Student: The target is a LysR substrate-binding domain-containing protein from unclassified Acidobacteriota: MAIEFVATGSPREVARAIEEYAHGQGHVSAIVVPWESSATMLSMAVTSVKSDGWAIEHTNLGTITLSDLGDASTAVAVTAHDPDHAEKPKLTGLFDRFAEQLQRRFKA

The starting binder is this nanobody: EVQLLESGGGEVQPGGSLRLSCAASGFKFKRYIMSWYRQAPGKQREWVSTISLTGSTQYAESVKGRFTISRDNAKNTLYLQMSSLRAEDTAVYYCARSETGRIDAPSEESQGVWGQGTLVTVKP

This is the structural model for those sequences.
């Protein structure tokens, strides 16, 4: 899955809101990756959060990029890490659902 | 009122070039993913190219390397530069505004606003 939409706010404000939203959902984590970010774009890693009672497992699901459009607007691009990987349909569904939820929650 | 208006179509010899334009009005153009589609006589409308909010581009395999999509957000205009034209490129070309934001699986159903089309004819 790959989607793009416009959110209100600066890239940093939108990133913070996405981090808090993902934390509140409890199934994914979204965190800014400083070494993949630049002056014009913030990159966020989206990982699964799964507990089996003894350990928490993290699997890379995809990336969110946040680009400043000006006028207090941010272009949000949500891209799956392995969009055609049929061997992990549950993780694909988790990411796709999260991406749709982000658009519903944050689209201006 | 939301409108898209294509222009720049015409007749051209094989190997020739054309530049299509799509003038957008009635909405904030820079906030939307934009695409070109085409429909040859007797065929279904097919996806040609998509340009993202930040300028990333995607192309149908049949046009890759020959067509270039671009946008000018200050002029609210979408472009398609076509080169090395072939007879199979003969079609009515449409610009479209995405309603879903999907860029990895372009579909006619995900487009909510269409232009009227401009005819491109590549002579035999």
């Amino acid at each position: 899955m790959a989607i793009e939409f416009v959110a209100t706010g600066s890239p940093r404000e939108v990133a913070r809101a996405i981090e808090e939203y993902a934390h509140g959902q409890g199934h994914v984590s979204a965190i800014v990756v400083p070494w993949e970010s630049s002056a014009t774009m913030l990159s966020m890693a989206v990982t699964s959060v799964k507990s089996d009672g003894w350990a928490i497992e993290h699997t890379n699901l995809g990336t969110i990029t946040l680009s400043d459009l000006g006028d207090a607007s941010t272009a949000v691009a949500v891209t799956a890490h392995d969009p055609d990987h049929a061997e992990k349909p549950k993780l694909t569904g988790l990411f796709d659902r999260f991406a749709e939820q982000l658009q519903r929650r944050f689209k201006a | 009122e939301v409108q898209l208006l294509e222009s720049g179509g015409g007749e051209v010899q094989p190997g020739g070039s054309l530049r299509l334009s799509c003038a957008a009005s009635g909405f904030k153009f820079k906030r939307y993913i934009m695409s070109w589609y085409r429909q040859a006589p007797g065929k279904q409308r097919e996806w040609v190219s998509t340009i993202s909010l930040t300028g990333s581009t995607q192309y149908a395999e049949s046009v890759k390397g020959r067509f270039t999509i671009s946008r000018d957000n200050a002029k609210n205009t979408l472009y398609l530069q076509m080169s090395s034209l072939r007879a199979e490129d003969t079609a009515v070309y449409y610009c479209a505004r995405s309603e879903t934001g999907r860029i990895d699986a372009p579909s006619e159903e995900s487009q909510g606003v269409w232009g009227q089309g401009t005819l491109v004819t590549v002579k035999p």

How does it sit?

Tutor: The structures and outcomes here are all computed predictions, not measurements. With residues numbered sequentially along each chain, the nanobody gathers around the target's first strand, Met1 to Val6. In CDR3, Gly101 and Ile103 pair backbones with target Glu4 and Ala2, while Asp104 hydrogen-bonds to the start of that strand. In CDR2, Leu53 lies against target Glu4, Phe5 and Ala75. In CDR1, Lys30 forms a salt bridge with target Asp71, and Arg31 meets target Val6 and Ser73.

Student: The first trial is L53I, at that CDR2 leucine. What happens?

Tutor: Computed binding goes up, making this the running best. Ile53 keeps a backbone hydrogen bond to target Glu4 and trades Ala75 for Val6 and Leu69. Branching nearer the backbone may suit this hydrophobic patch.

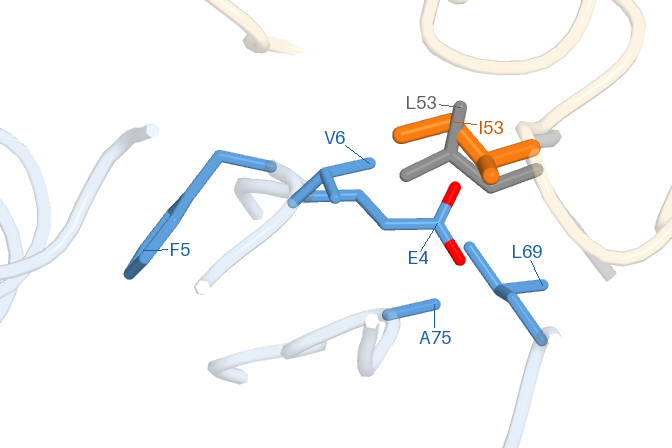
L53I is shown with the old side chain gray, the new one orange, and target Glu4, Phe5, Val6, Leu69 and Ala75 blue. Each close-up shows one of several predicted models, with close polar atoms joined by dashes; some don't hold up in repeat predictions, and the text doesn't count them.

Student: Binder Arg31 touches target Val6 and hydrogen-bonds to Ser73, and binder Thr54 now hydrogen-bonds to Glu4. What about R31I with T54N?

Tutor: Computed binding goes down. Ile31 still touches Val6 but loses the Ser73 bond, and Asn54 bonds to Glu4 through its backbone. Either mutation could be responsible.

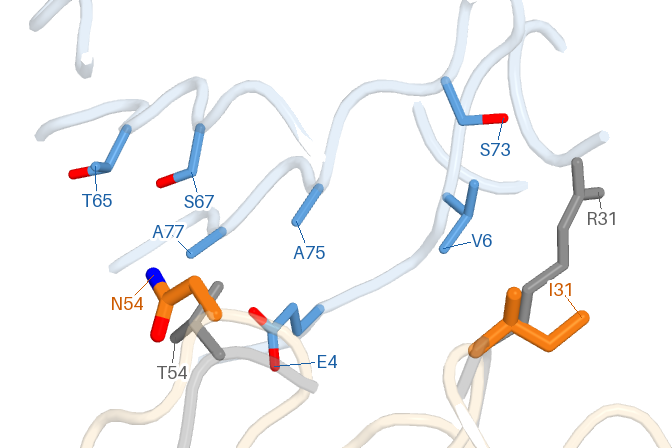
R31I and T54N appear with target Glu4, Val6 and Ser73.

Student: And R31M with T54Y, replacing the same partners of target Val6, Ser73 and Glu4?

Tutor: It goes down sharply. The nanobody cannot be placed reliably on the target, so there are no contacts to explain why.

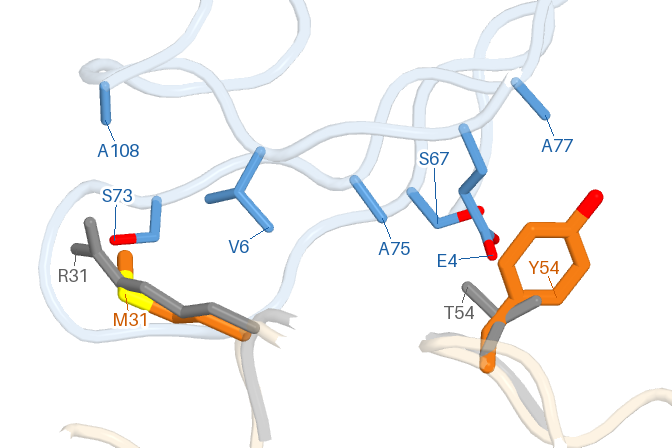
R31M and T54Y are drawn with target Glu4, Val6, Ser67 and Ser73.

Student: Binder Ser52 only grazes target Glu4, the residue Thr54 bonds to. How do S52I and T54M fare?

Tutor: Computed binding goes up, and both join the running best. Ile52 rests against Glu4, while Met54 bonds to it through the backbone and reaches target Ser67 and Ala75. Broader packing across the strands probably helps, though the credit cannot be divided here.

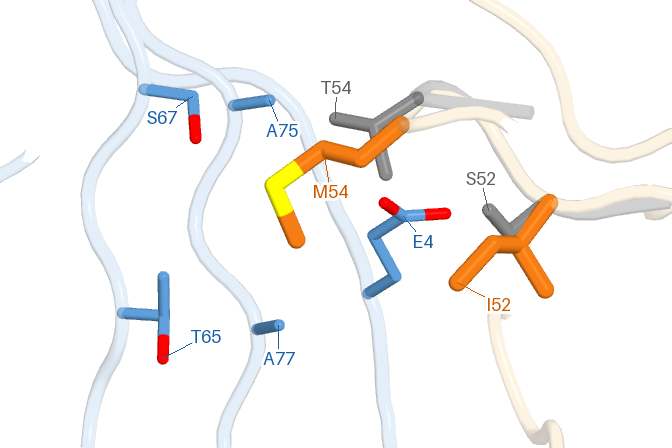
S52I and T54M are shown beside target Glu4, Ser67 and Ala75.

Student: Next come R31H and G101S. Arg31 has its contacts with target Val6 and Ser73, and Gly101 only pairs backbones with Glu4.

Tutor: With this pair computed binding goes up, so both are carried forward. His31 keeps only Val6. Ser101 retains the pairing, touches target Ile3, and adds hydrogen bonds to the Glu4 backbone and to Gln103 on a target helix. Binder Thr100 loses its own bond to Gln103, while Met54 gains target Leu66 and Val76. The small hydroxyl plausibly helps, but its effect is not isolated.

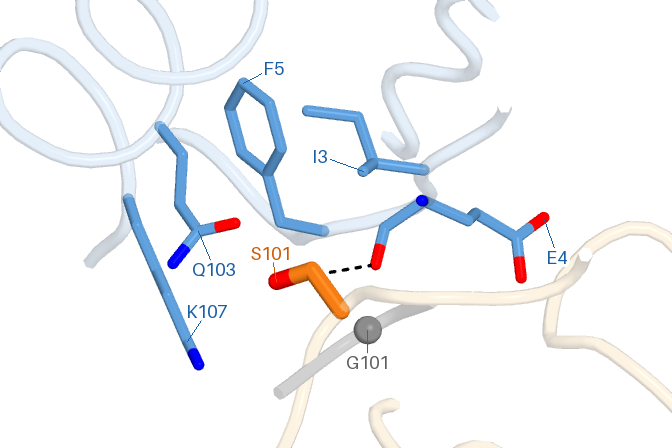
G101S appears with target Ile3, Glu4 and Gln103.

Student: Binder Met54 now spans target Thr65 to Ser67 and Ala75 to Ala77. Binder Asp104 touches Met1 and Ala2 and bonds to the Ala2 backbone. What do M54V and D104I do?

Tutor: Computed binding goes down a long way. Val54 keeps only its backbone bond to Glu4, and Ile104 merely touches Ala2. Valine seems too short to span the strands, and isoleucine's side chain cannot hydrogen-bond.

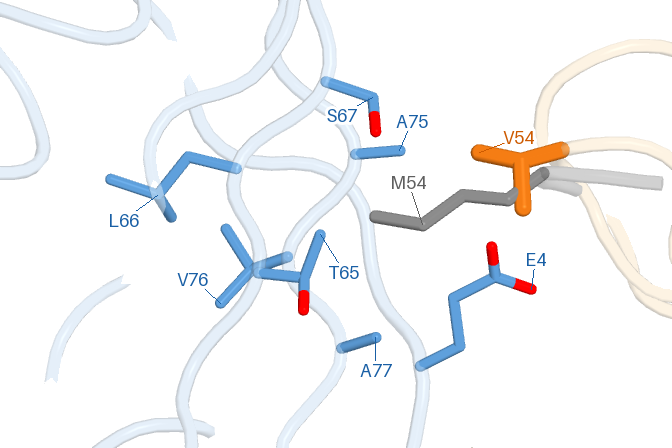
M54V is drawn with target Glu4, Thr65 to Ser67 and Ala75 to Ala77.

Student: What about M54A with S101K? Met54 covers those two strands, and Ser101 bonds to target Glu4 and Gln103.

Tutor: That takes computed binding down. Ala54 loses the strand packing. Lys101 keeps the backbone pairing and lies along target Phe5 and Gln103, but gives up serine's extra bonds and approaches target Lys107. Lost contacts and repulsion between like charges may both contribute.

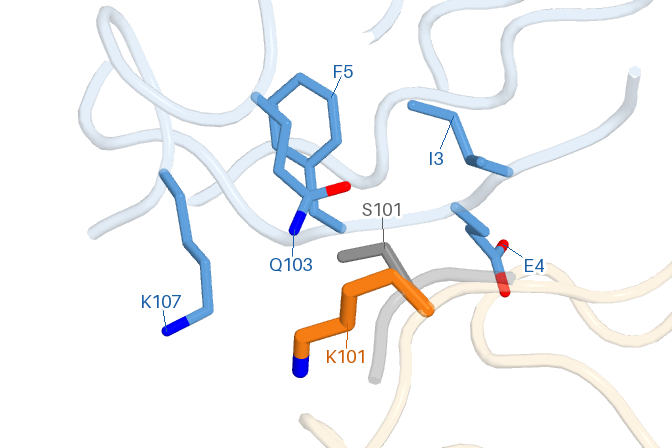
S101K is shown near target Glu4, Phe5, Gln103 and Lys107.

Student: In CDR3, Glu99 brushes target Lys107, while Asp104 holds target Met1 and Ala2. What follows from E99S and D104A?

Tutor: Computed binding goes down steeply. Neither new residue keeps a stable contact with the target. Losing aspartate's hold is a likely cause, although removing a negative charge near Lys107 could matter too.

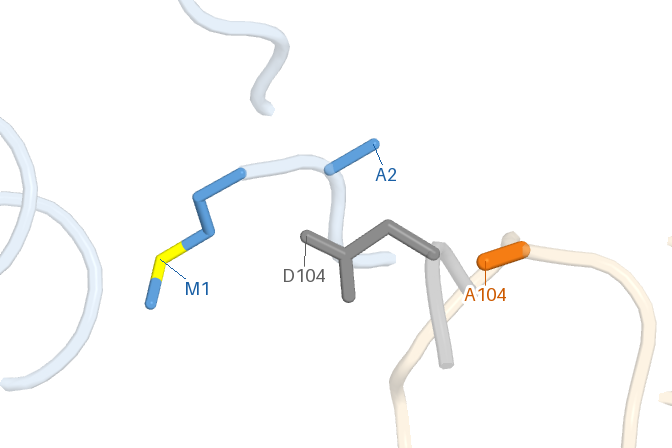
D104A appears beside target Met1 and Ala2.

Student: Suppose S101G comes with I103V. Ser101 bonds to target Glu4 and Gln103, and binder Ile103 lies along Ala2, Ile3 and Glu4.

Tutor: Then computed binding goes down. Both backbone pairings survive, but Gly101 lacks serine's added contacts, and Val103 touches only Ala2. Binder Met54 also loses some packing. This suggests that side chains reinforce the pairing, without showing which counts more.

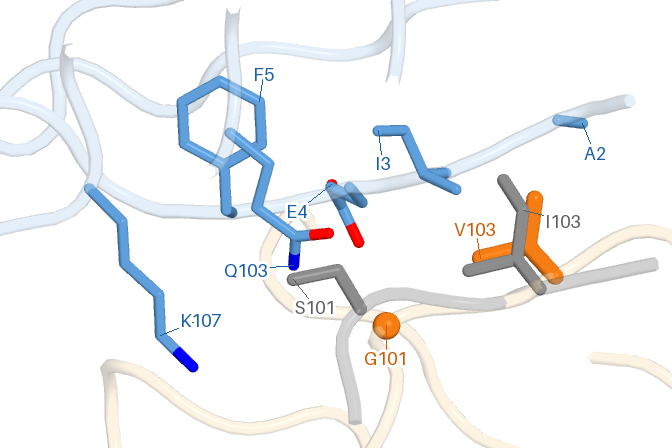
S101G and I103V are drawn with target Ala2, Ile3, Glu4 and Gln103.

Student: Binder Ile52 and Ser101 both contact target Glu4. How does I52E with S101R turn out?

Tutor: Computed binding goes far down, and no dependable arrangement of the complex emerges. Glutamate near target Glu4 and arginine near target Lys107 might each be repelled, but that is conjecture.

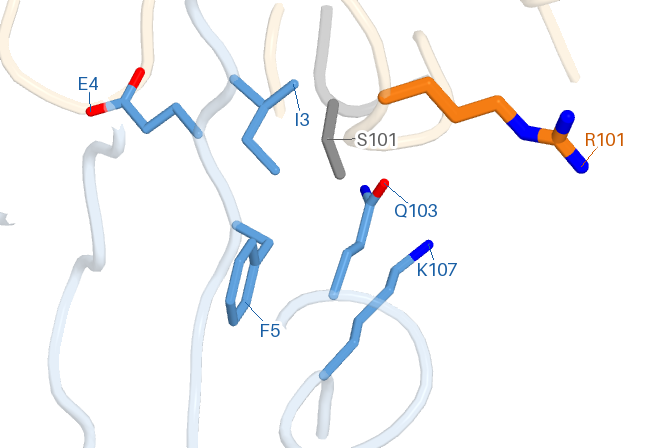
S101R is shown with target Glu4, Gln103 and Lys107.

Student: And I52S with R102I? Ile52 leans on target Glu4, while Arg102 in CDR3 only skims Met1, Ala2 and Ile3.

Tutor: Here computed binding goes down. Ser52 still touches Glu4 and even hydrogen-bonds to it, Ile102 stays marginal, and binder Ile103 loses target Ile3. These contacts do not clearly explain the decline.

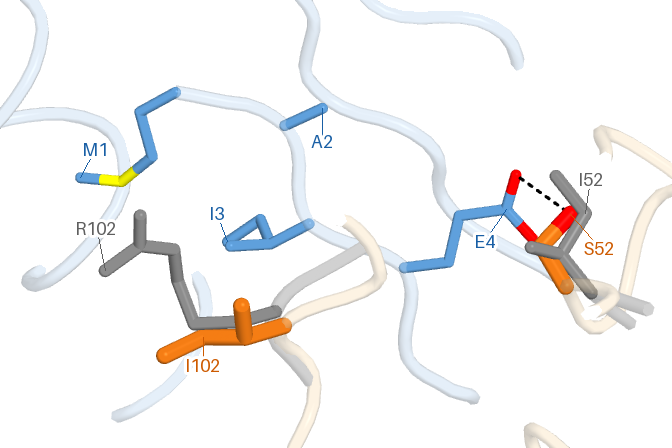
I52S and R102I appear with target Met1 to Glu4.

Student: What does M54R do alone, given methionine's spread over the target strands around Ser67 and Ala75?

Tutor: It sends computed binding down. Arg54 keeps the backbone bond to target Glu4 but lies against only Ala77. Length alone appears insufficient, and this surface probably prefers methionine's flexible, uncharged chain.

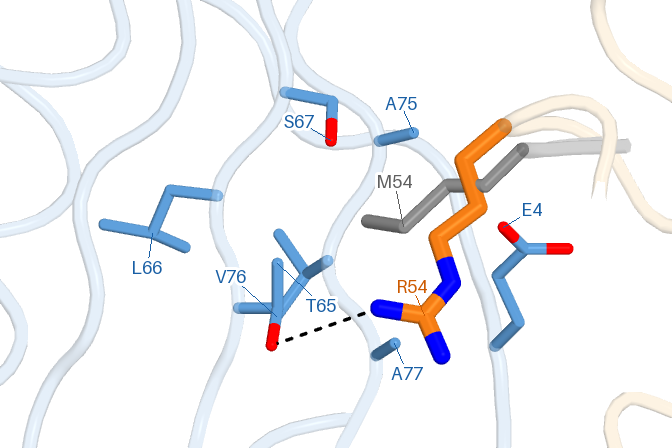
M54R is drawn with target Glu4, Ser67, Ala75 and Ala77.

Student: Binder His31 touches target Val6, and Ile52 touches target Glu4. What about H31T with I52H?

Tutor: Computed binding goes down markedly. Thr31 keeps Val6, but His52 hardly reaches Glu4, and binder Ser101 loses its extra bond to the Glu4 backbone. A looser fit around Glu4 may be the cause, though neither mutation is tested alone.

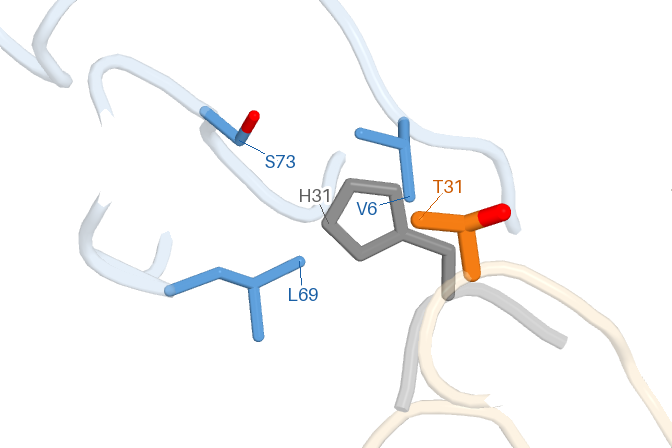
H31T is shown near target Val6, Leu69 and Ser73.

Student: D104F replaces the aspartate that touches target Met1 and bonds to the Ala2 backbone. What is the result?

Tutor: Computed binding goes down heavily. Phe104 touches Ala2, but the hydrogen bond and the Met1 contact are gone. As a single mutation, it points to a need for a small polar partner here, consistent with the isoleucine and alanine variants.

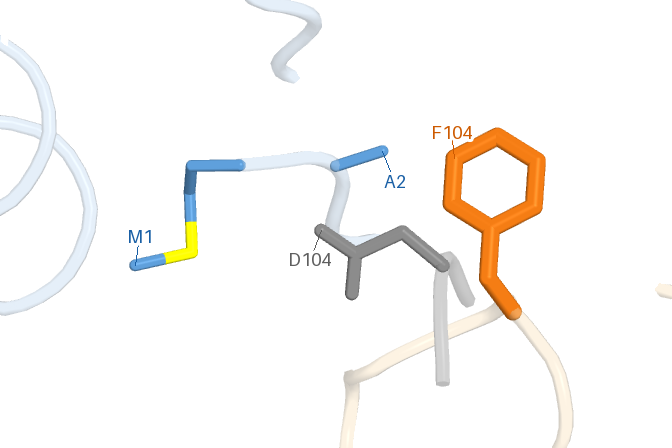
D104F appears beside target Met1 and Ala2.

Student: In the running best, Ile53 sits against target Glu4, Leu69 and Ala75. What if I53L restores leucine?

Tutor: Computed binding goes down sharply. Leu53 keeps the backbone bond to Glu4 and exchanges target Leu69 for Phe5. Reaching Leu69 may matter, though so modest a shift only partly explains so large an effect.

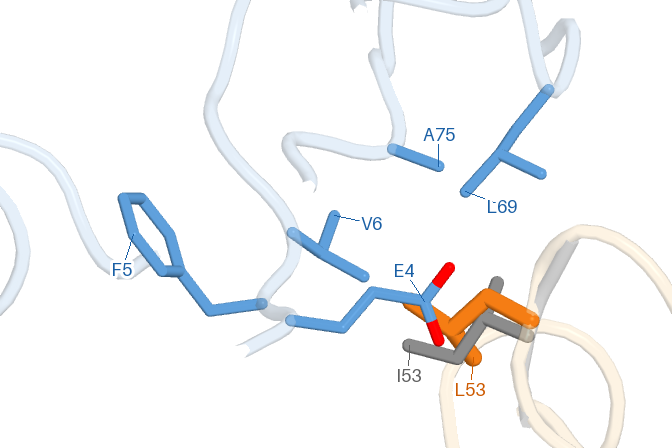
I53L is drawn with target Glu4, Phe5, Leu69 and Ala75.

Student: And I53L with M54T, where Ile53 reaches target Leu69 and Met54 covers the two strands?

Tutor: Against the running best, computed binding goes far down. Leu53 misses Leu69, and Thr54 adds a hydrogen bond to target Glu4 but loses methionine's packing. The added bond apparently cannot make up for those losses.

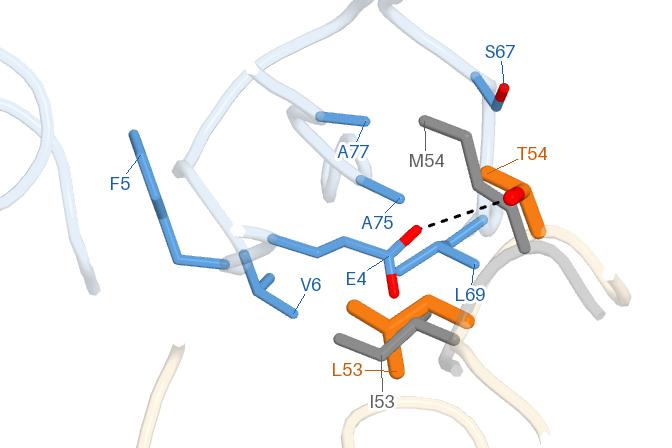
I53L and M54T are shown with target Glu4, Ser67, Leu69 and Ala75.

Student: How about I53Y with M54R, replacing those same neighbours of target Glu4 and Ala75?

Tutor: Computed binding goes down greatly, and the prediction settles on no trustworthy placement. Tyrosine may be too bulky for isoleucine's site, and arginine is already unfavorable alone, but no contacts confirm this.

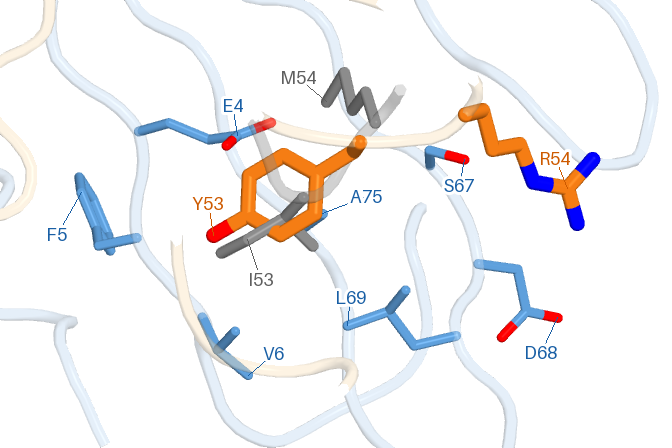
I53Y and M54R are laid onto the earlier design's pose, beside target Glu4, Ser67, Leu69 and Ala75.

Student: Which design is best overall?

Tutor: It carries R31H, S52I, L53I, T54M and G101S: EVQLLESGGGEVQPGGSLRLSCAASGFKFKHYIMSWYRQAPGKQREWVSTIIIMGSTQYAESVKGRFTISRDNAKNTLYLQMSSLRAEDTAVYYCARSETSRIDAPSEESQGVWGQGTLVTVKP

Its computed binding is far above that of the starting design, and its interface is predicted with moderate confidence.

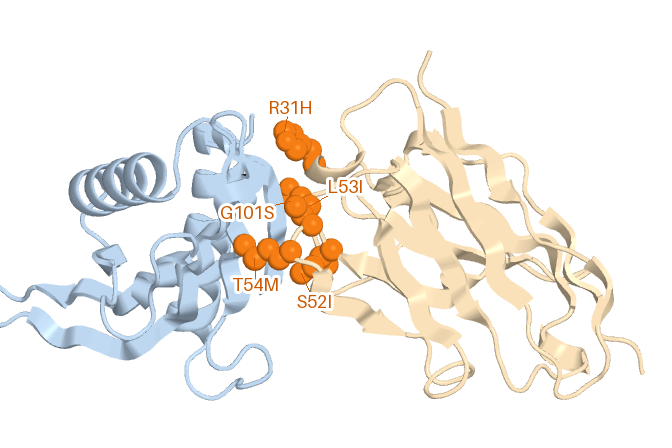
The whole final complex shows the target in pale blue and the binder in pale orange, with side chains that differ from the start as orange spheres.

Student: So what does this target want from a binder?

Tutor: The predictions favor a CDR3 that pairs backbones with the target's first strand and supports that pairing with side chains. In the best design, small, polar Ser101 bonds to target Glu4 and Gln103, hydrophobic Ile103 lies along the strand, and Asp104 bonds to the target's Ala2 backbone.

In CDR2 they favor nonpolar side chains of particular shapes: Ile52 against target Glu4, beta-branched Ile53 reaching Leu69, and flexible Met54 across the neighbouring strands. Single mutations support Ile53, Met54 and Asp104 most directly, while the other preferences, including His31 against target Val6, rest on paired changes.

The predictions disfavor leucine at binder position 53, short or charged residues at 54, and nonpolar ones at 104. Less certainly, they also argue against polar replacements at 52 and long, positive side chains at 101, near target Lys107.